# Nanobody substitutions against a GIY-YIG domain-containing protein

The target is a GIY-YIG domain-containing protein from the Bacteroidota/Chlorobiota group.

Target sequence: MENYYTYIIESLTSFRWYFGHTNDIERRLTEHNSGQNKATKNKGPWKLIFLKQFDGKLEANRFEIKLKKLRNKKYIRNEYSEYFLDVSYSGHSAARLSRPD

Starting nanobody, numbered sequentially: EVQLVESGGGLVQPGGSLRLSCAASGSIFGVDIMAWYRQAPGKGRELVAGITSDGTTYYADSVKGRFTISRDNAKNTLYLQMNSLRPEDTAVYYCAFYIFDASSLTEYEYWGQGTLVTVSS

Predicted structure:
Amino acid sequence: MENYYTYIIESLTSFRWYFGHTNDIERRLTEHNSGQNKATKNKGPWKLIFLKQFDGKLEANRFEIKLKKLRNKKYIRNEYSEYFLDVSYSGHSAARLSRPD
Amino acid sequence: EVQLVESGGGLVQPGGSLRLSCAASGSIFGVDIMAWYRQAPGKGRELVAGITSDGTTYYADSVKGRFTISRDNAKNTLYLQMNSLRPEDTAVYYCAFYIFDASSLTEYEYWGQGTLVTVSS
């Protein structure tokens, strides 16, 4: 049985989101960050912020399309909060205070 | 236990150069993104430059052509060569390391304490 994932990556430069699906999230994230995807090239660096697992590719693709249609970051963060990655912060607290919404 | 330590900040005249370094104290593995941010007084933090593990670089428009980011993966050390410095580059500069850990599905962000860069005549 092969796992598929719907994911969201966030640009560190613009804070824009990109939605995708994959069966290998580590490889896919590396591809985005090495400029191998036309839509995300030169718009990074990208960090992974969301991961939802599915049993098959079709379901992961359908969910990706659903998220894209919502076009609402705040709604997605609230409605699907459990699939956002845990973030472990270490270091100087002043650096944490400057993040835009 | 891991700490990022910036060094190389200081006072410099307009048109001058500085080289910032950021090193991890402790064991850290698999750093996906290393980045420099800066924060001027009364302003928000902004990304200055980023570099991925394969060496792909990203720059804010305001520093393109003047700043060069590089990383040493073996030493987990990040560098920023800053040339043609301007008064508007005055800020506290912070390094950040980003790690995605697939086994725990956790994003780790490590931040340094900052190093002050002052560009004034």

Every structure and binding outcome here is a computational prediction, not an assay result.

## The CDR loops

If only gains in binding count, does E109D qualify? It doesn't; predicted binding falls sharply from the starting design, our reference. In CDR3, E109 forms a salt bridge with target K47, rests against V87 and Y89, and hydrogen-bonds backbone to backbone with S88 and S90. Aspartate, one carbon shorter, keeps only the salt bridge, and the pose shifts. Charge alone seems insufficient.

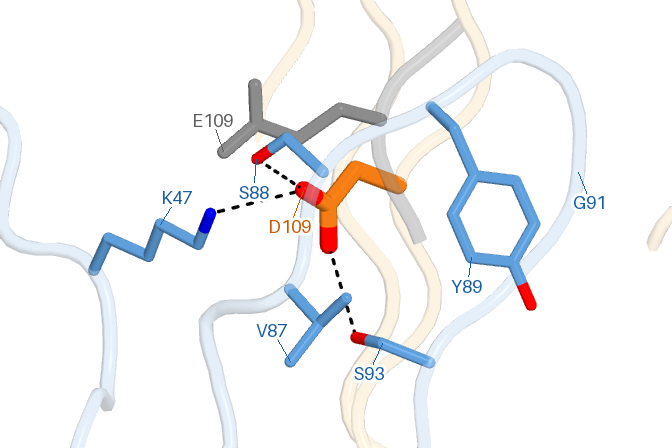
E109D near target K47, V87, S88 and Y89, with the old side chain gray, the new one orange and target residues blue. Each close-up shows one of several predicted models, with close polar atoms joined by dashes; the text goes by what most predictions agree on, which may be fewer bonds.

What's the verdict on I33L, Y58R and E107M together? Unfavorable: predicted binding is far weaker, with no reliable pose. In the reference, CDR1's I33 touches target L12 and P45, CDR2's Y58 lies against N42, G44 and P45, and CDR3's E107 pairs with the D86 and S88 backbone. No single substitution can be blamed.

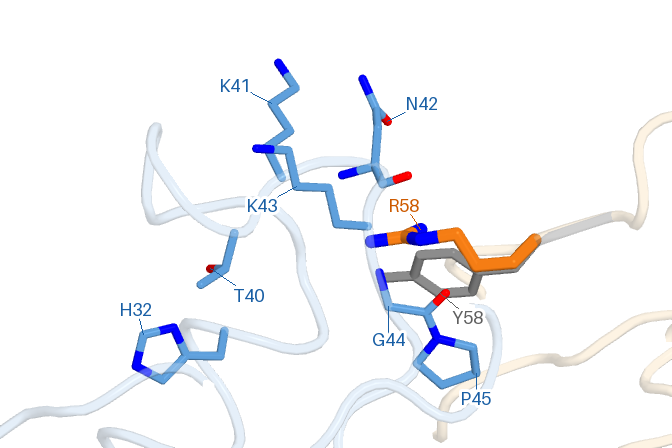
Y58R, overlaid on the earlier pose, near target N42, G44 and P45.

## CDR3 side chains

Does the nanobody bind better with A102L? Yes, the prediction is better. Alanine touches target E26, while leucine also reaches I25, plausibly burying more nonpolar surface on that helix. Neighboring contacts rearrange too: binder L105 gains a backbone hydrogen bond with target D86. This variant becomes the reference.

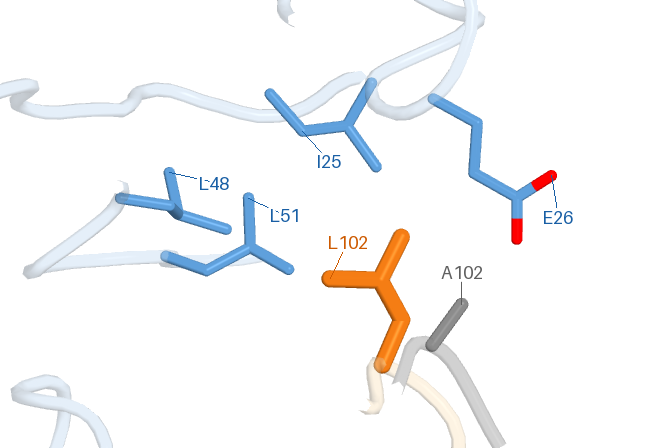
A102L near target I25 and E26.

Would Y108F make the binder better? Probably not; predicted binding looks unchanged, so tyrosine stays. Both rings rest on target S88, suggesting that the hydroxyl adds little.

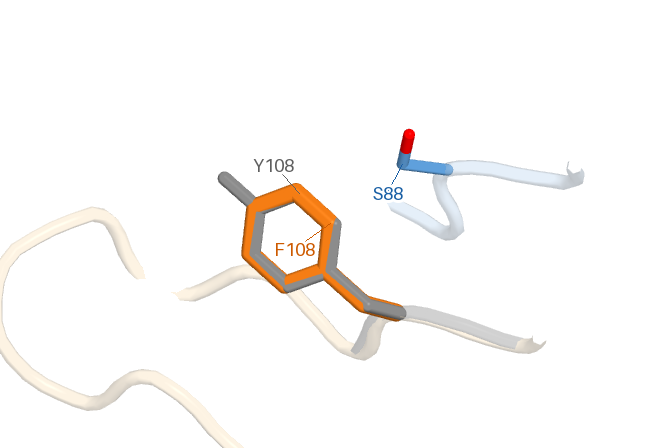
Y108F beside target S88.

Does Y108V earn a place? It doesn't; modelled binding goes down. Valine only grazes target S88, and binder D54 and T106 lose their contacts with target S34 and D86. Since phenylalanine is tolerated, the broad ring is probably what matters.

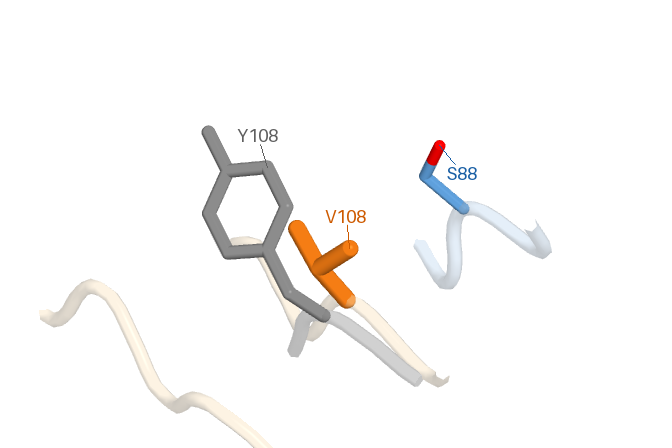
Y108V beside target S88.

How does F100E fare? Unfavorably: binding is predicted to be much weaker, and no dependable pose emerges. F100 sits against target L29 and K47. Glutamate might seem a partner for that lysine, but replacing a ring with a charge beside leucine is probably costly.

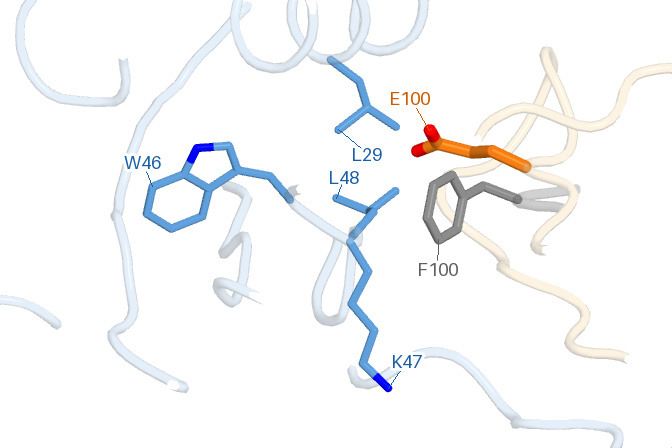
F100E, overlaid on the earlier pose, near target L29, K47 and L48.

Is binding better with E109V? No, it is predicted to be worse. Valine keeps the backbone bonds to target S88 and S90 and the Y89 contact, but loses V87 and the K47 salt bridge. Aspartate also loses V87, so glutamate's reach may be part of its advantage.

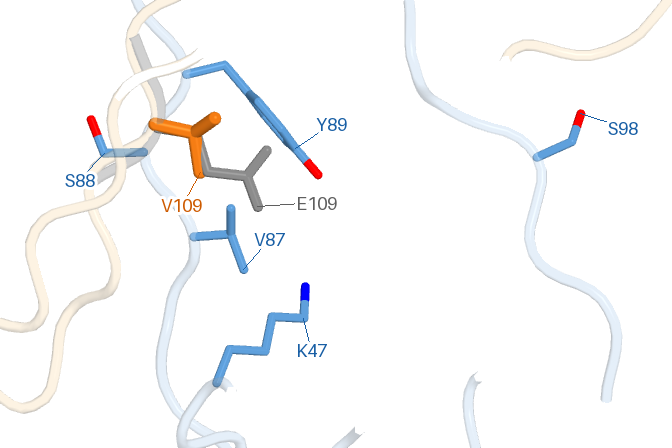
E109V near target K47, V87, S88 and Y89.

## Around target L51, D86 and N33

Would T56L, L105V and T106Y improve the binder? Probably not; the prediction is far worse, without a trustworthy pose. In the reference, CDR2's T56 brushes target N33 and S34, L105 touches L51 and bonds to the D86 backbone, and T106 rests on D86. The contacts don't reveal which change hurts.

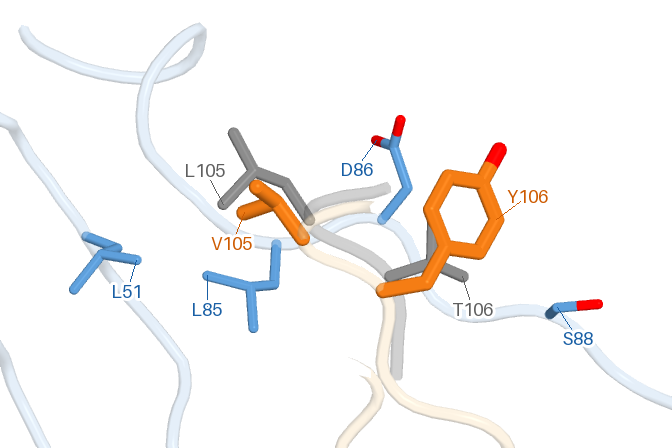
L105V and T106Y near target L51, L85, D86 and S88.

Does L105R qualify as an improvement? It does; predicted binding goes up. Arginine preserves leucine's contact with target L51 and its backbone bond to D86, and adds a hydrogen bond to the L51 backbone. A long carbon chain with a polar tip seems to suit this spot. Binder F100 also regains target L48 and L85, lost with A102L. The reference now carries A102L and L105R.

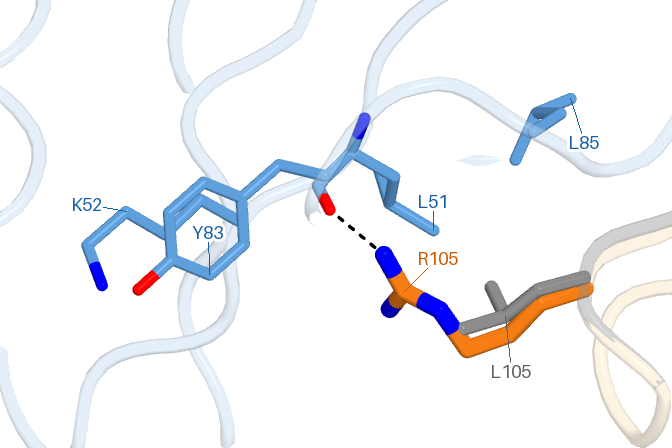
L105R near target L51, K52, Y83 and L85.

What's the verdict on T52E? Unfavorable: computed binding is far weaker, and the pose becomes uncertain. In CDR2, T52 nestles against target N33, where a longer, charged side chain may not fit.

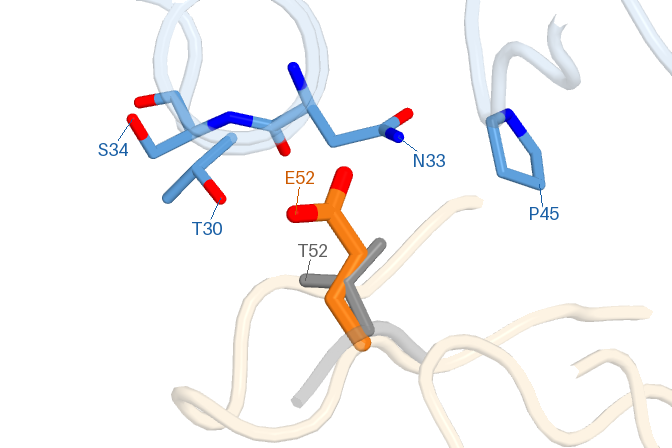
T52E, overlaid on the earlier pose, near target T30, N33 and S34.

Does the nanobody bind better with T106R? No, about the same in the prediction. Arginine keeps threonine's contact with target D86, adding a salt bridge to it and a hydrogen bond to S88. However, binder R105 loses its backbone bond to D86, which may offset those gains. Threonine stays.

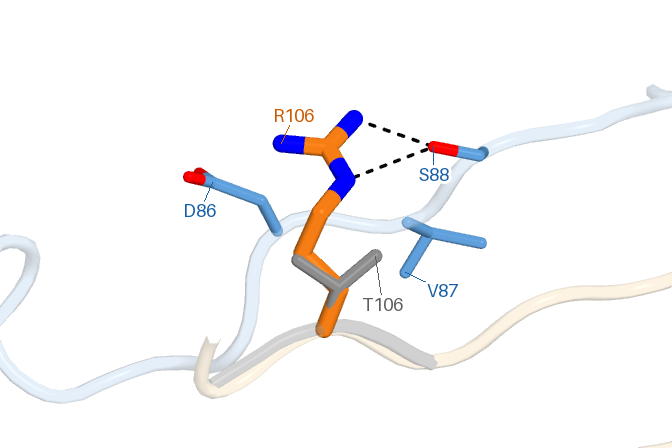
T106R near target D86, V87 and S88.

Would E107A help? Probably not; predicted binding looks unchanged, and the reference stands. Here E107 contributes backbone hydrogen bonds to target D86 and S88, which alanine also makes. The glutamate side chain appears dispensable.

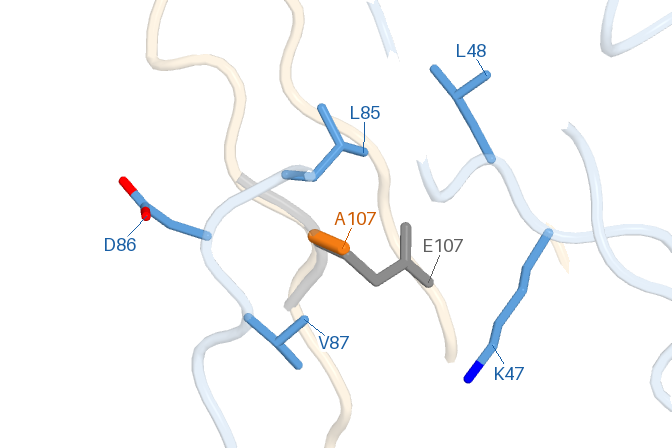
E107A near target K47, D86 and V87.

## CDR2 and its neighboring loops

Do Y58G, R105K and T106S make the cut together? They don't; modelled binding drops steeply. Glycine gives up Y58's hydrogen bond to the target N33 backbone and only skims G44 and P45. K105 bonds to the backbone of target E82 instead of L51, and S106 hardly reaches D86. Any of these could contribute.

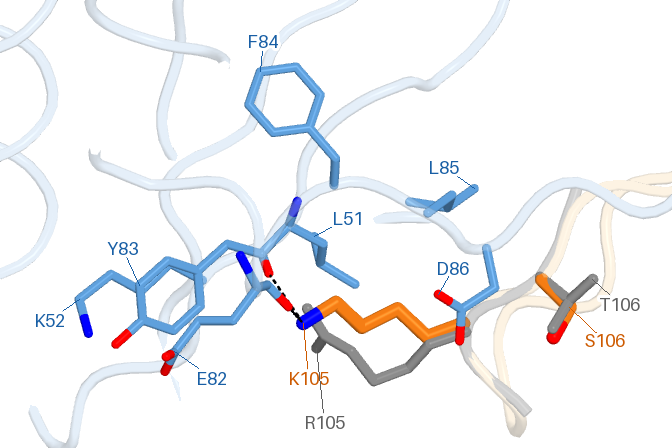
R105K and T106S near target L51, E82, Y83 and D86.

How do G50I, Y58D and T106S fare? Unfavorably: predicted binding is much weaker, in a different pose. In CDR2, I50 presses on target G44 and P45, where glycine barely reached P45. D58 trades tyrosine's contacts for target G35 and the N42 backbone, while S106 leaves D86. The new contacts apparently fail to compensate.

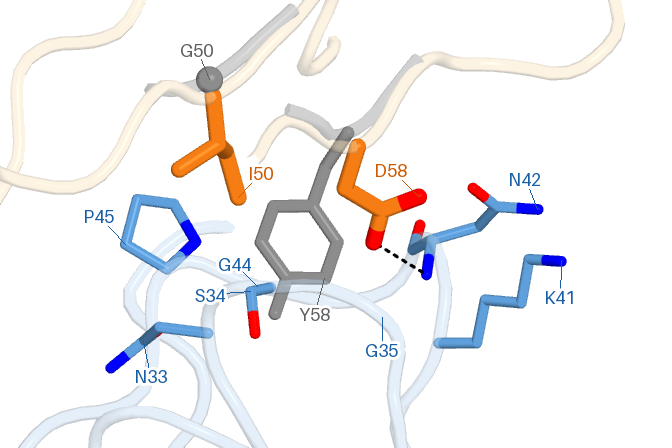
Y58D and G50I near target G35, N42, G44 and P45, with the old binder overlaid on the new pose.

Is binding better with I33V, S53K and E107R? Yes, it is predicted to be better. V33 keeps target P45 but releases L12, and CDR2's K53 grazes T30, where serine had no steady contact. R107 retains its backbone pairing, adds contacts with target K47 and V87, and hydrogen-bonds to the L48 backbone, despite K47's nearby positive charge. Arginine is a plausible contributor, but its effect isn't isolated. All three join the reference.

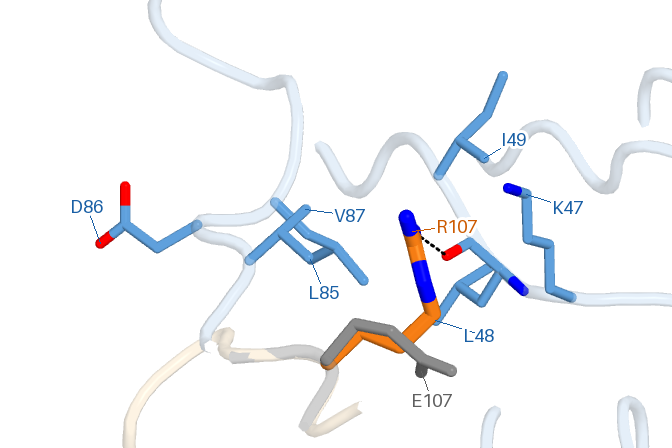
E107R near target K47, L48, D86 and V87.

Would D32W, E109I and Y110H improve the binder? Probably not; the prediction is far worse. In CDR1, W32 covers target E26, L29 and T30, where aspartate only brushed L29. H110 hydrogen-bonds to target S90 rather than resting on it. I109 keeps the backbone pairing but loses target V87, as the other E109 replacements do, though blame cannot be assigned.

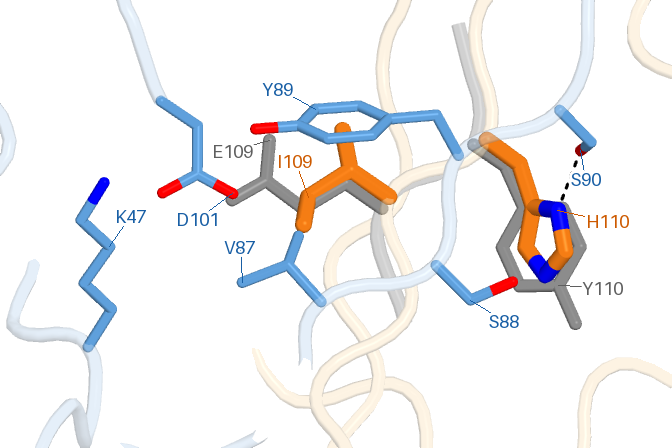
E109I and Y110H near target V87, S88, Y89 and S90.

## The aromatic positions

Does F100N clear the bar? It doesn't; predicted binding goes down. F100 now lies against target I25, E26, L48 and L85, whereas asparagine makes only glancing contact with L29, L48 and L85. Together with F100E, this suggests the site prefers a large nonpolar group.

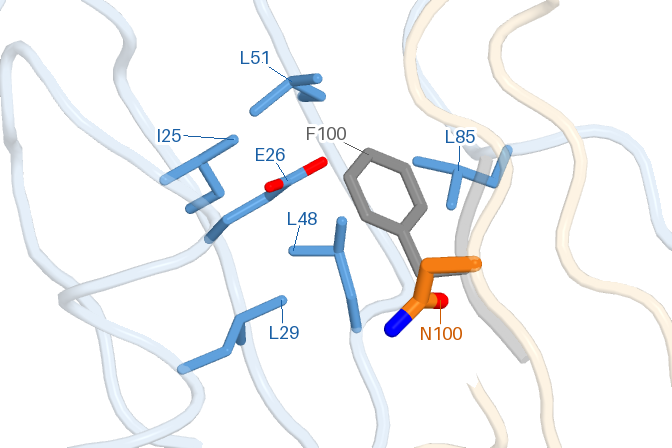
F100N near target I25, E26, L29, L48 and L85.

What's the verdict on D54T, Y58K and Y108V? Unfavorable: computed binding is far weaker. T54 keeps aspartate's contact with target S34. K58 still reaches G44 and P45, but bonds to the backbone of N42 instead of N33. V108 scarcely touches target S88. Since Y108V alone weakened an earlier reference, it probably shares responsibility.

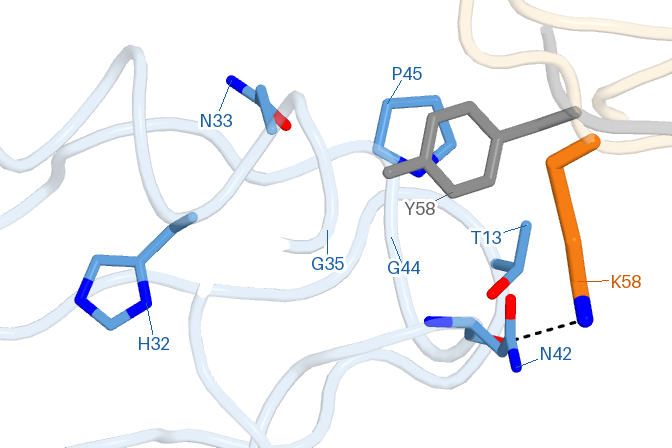
Y58K near target T13, N33, N42, G44 and P45.

## What this target wants

The best design carries I33V, S53K, A102L, L105R and E107R. It has a confidently modelled interface and is predicted to bind far better than the start.

Its sequence: EVQLVESGGGLVQPGGSLRLSCAASGSIFGVDVMAWYRQAPGKGRELVAGITKDGTTYYADSVKGRFTISRDNAKNTLYLQMNSLRPEDTAVYYCAFYIFDLSSRTRYEYWGQGTLVTVSS

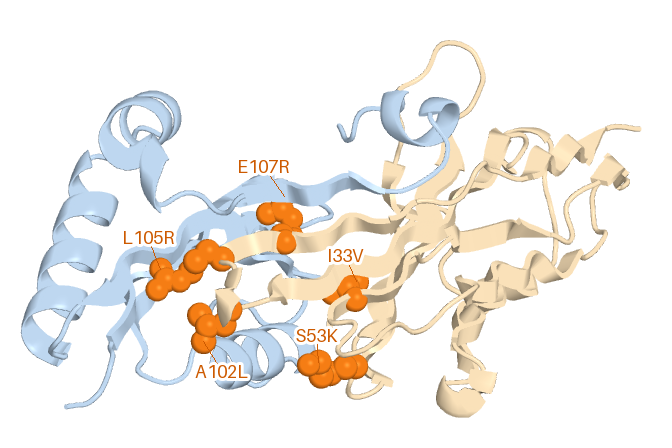
The final complex, with the target pale blue, the binder pale orange and side chains that differ from the start as orange spheres.

The predictions favor a CDR3 that runs alongside the target's D86–S90 strand, with backbone hydrogen bonds from binder positions 105, 107, 109 and 111. Along it, they prefer glutamate at 109, an aromatic ring at 108, and arginine over leucine at 105. Position 107 tolerates alanine and holds arginine in the best design, while threonine and arginine do about equally well at 106. Beside target I25, they favor nonpolar bulk: binder F100 and L102.

In CDR2, they support keeping T52 against target N33 and Y58 over N42, G44 and P45. Every variant replacing Y58 fares far worse, although always with other substitutions present.

They argue against polar or charged residues at 100, shorter side chains at 109, valine at 108 and glutamate at 52. An added salt bridge is no guarantee of stronger predicted binding.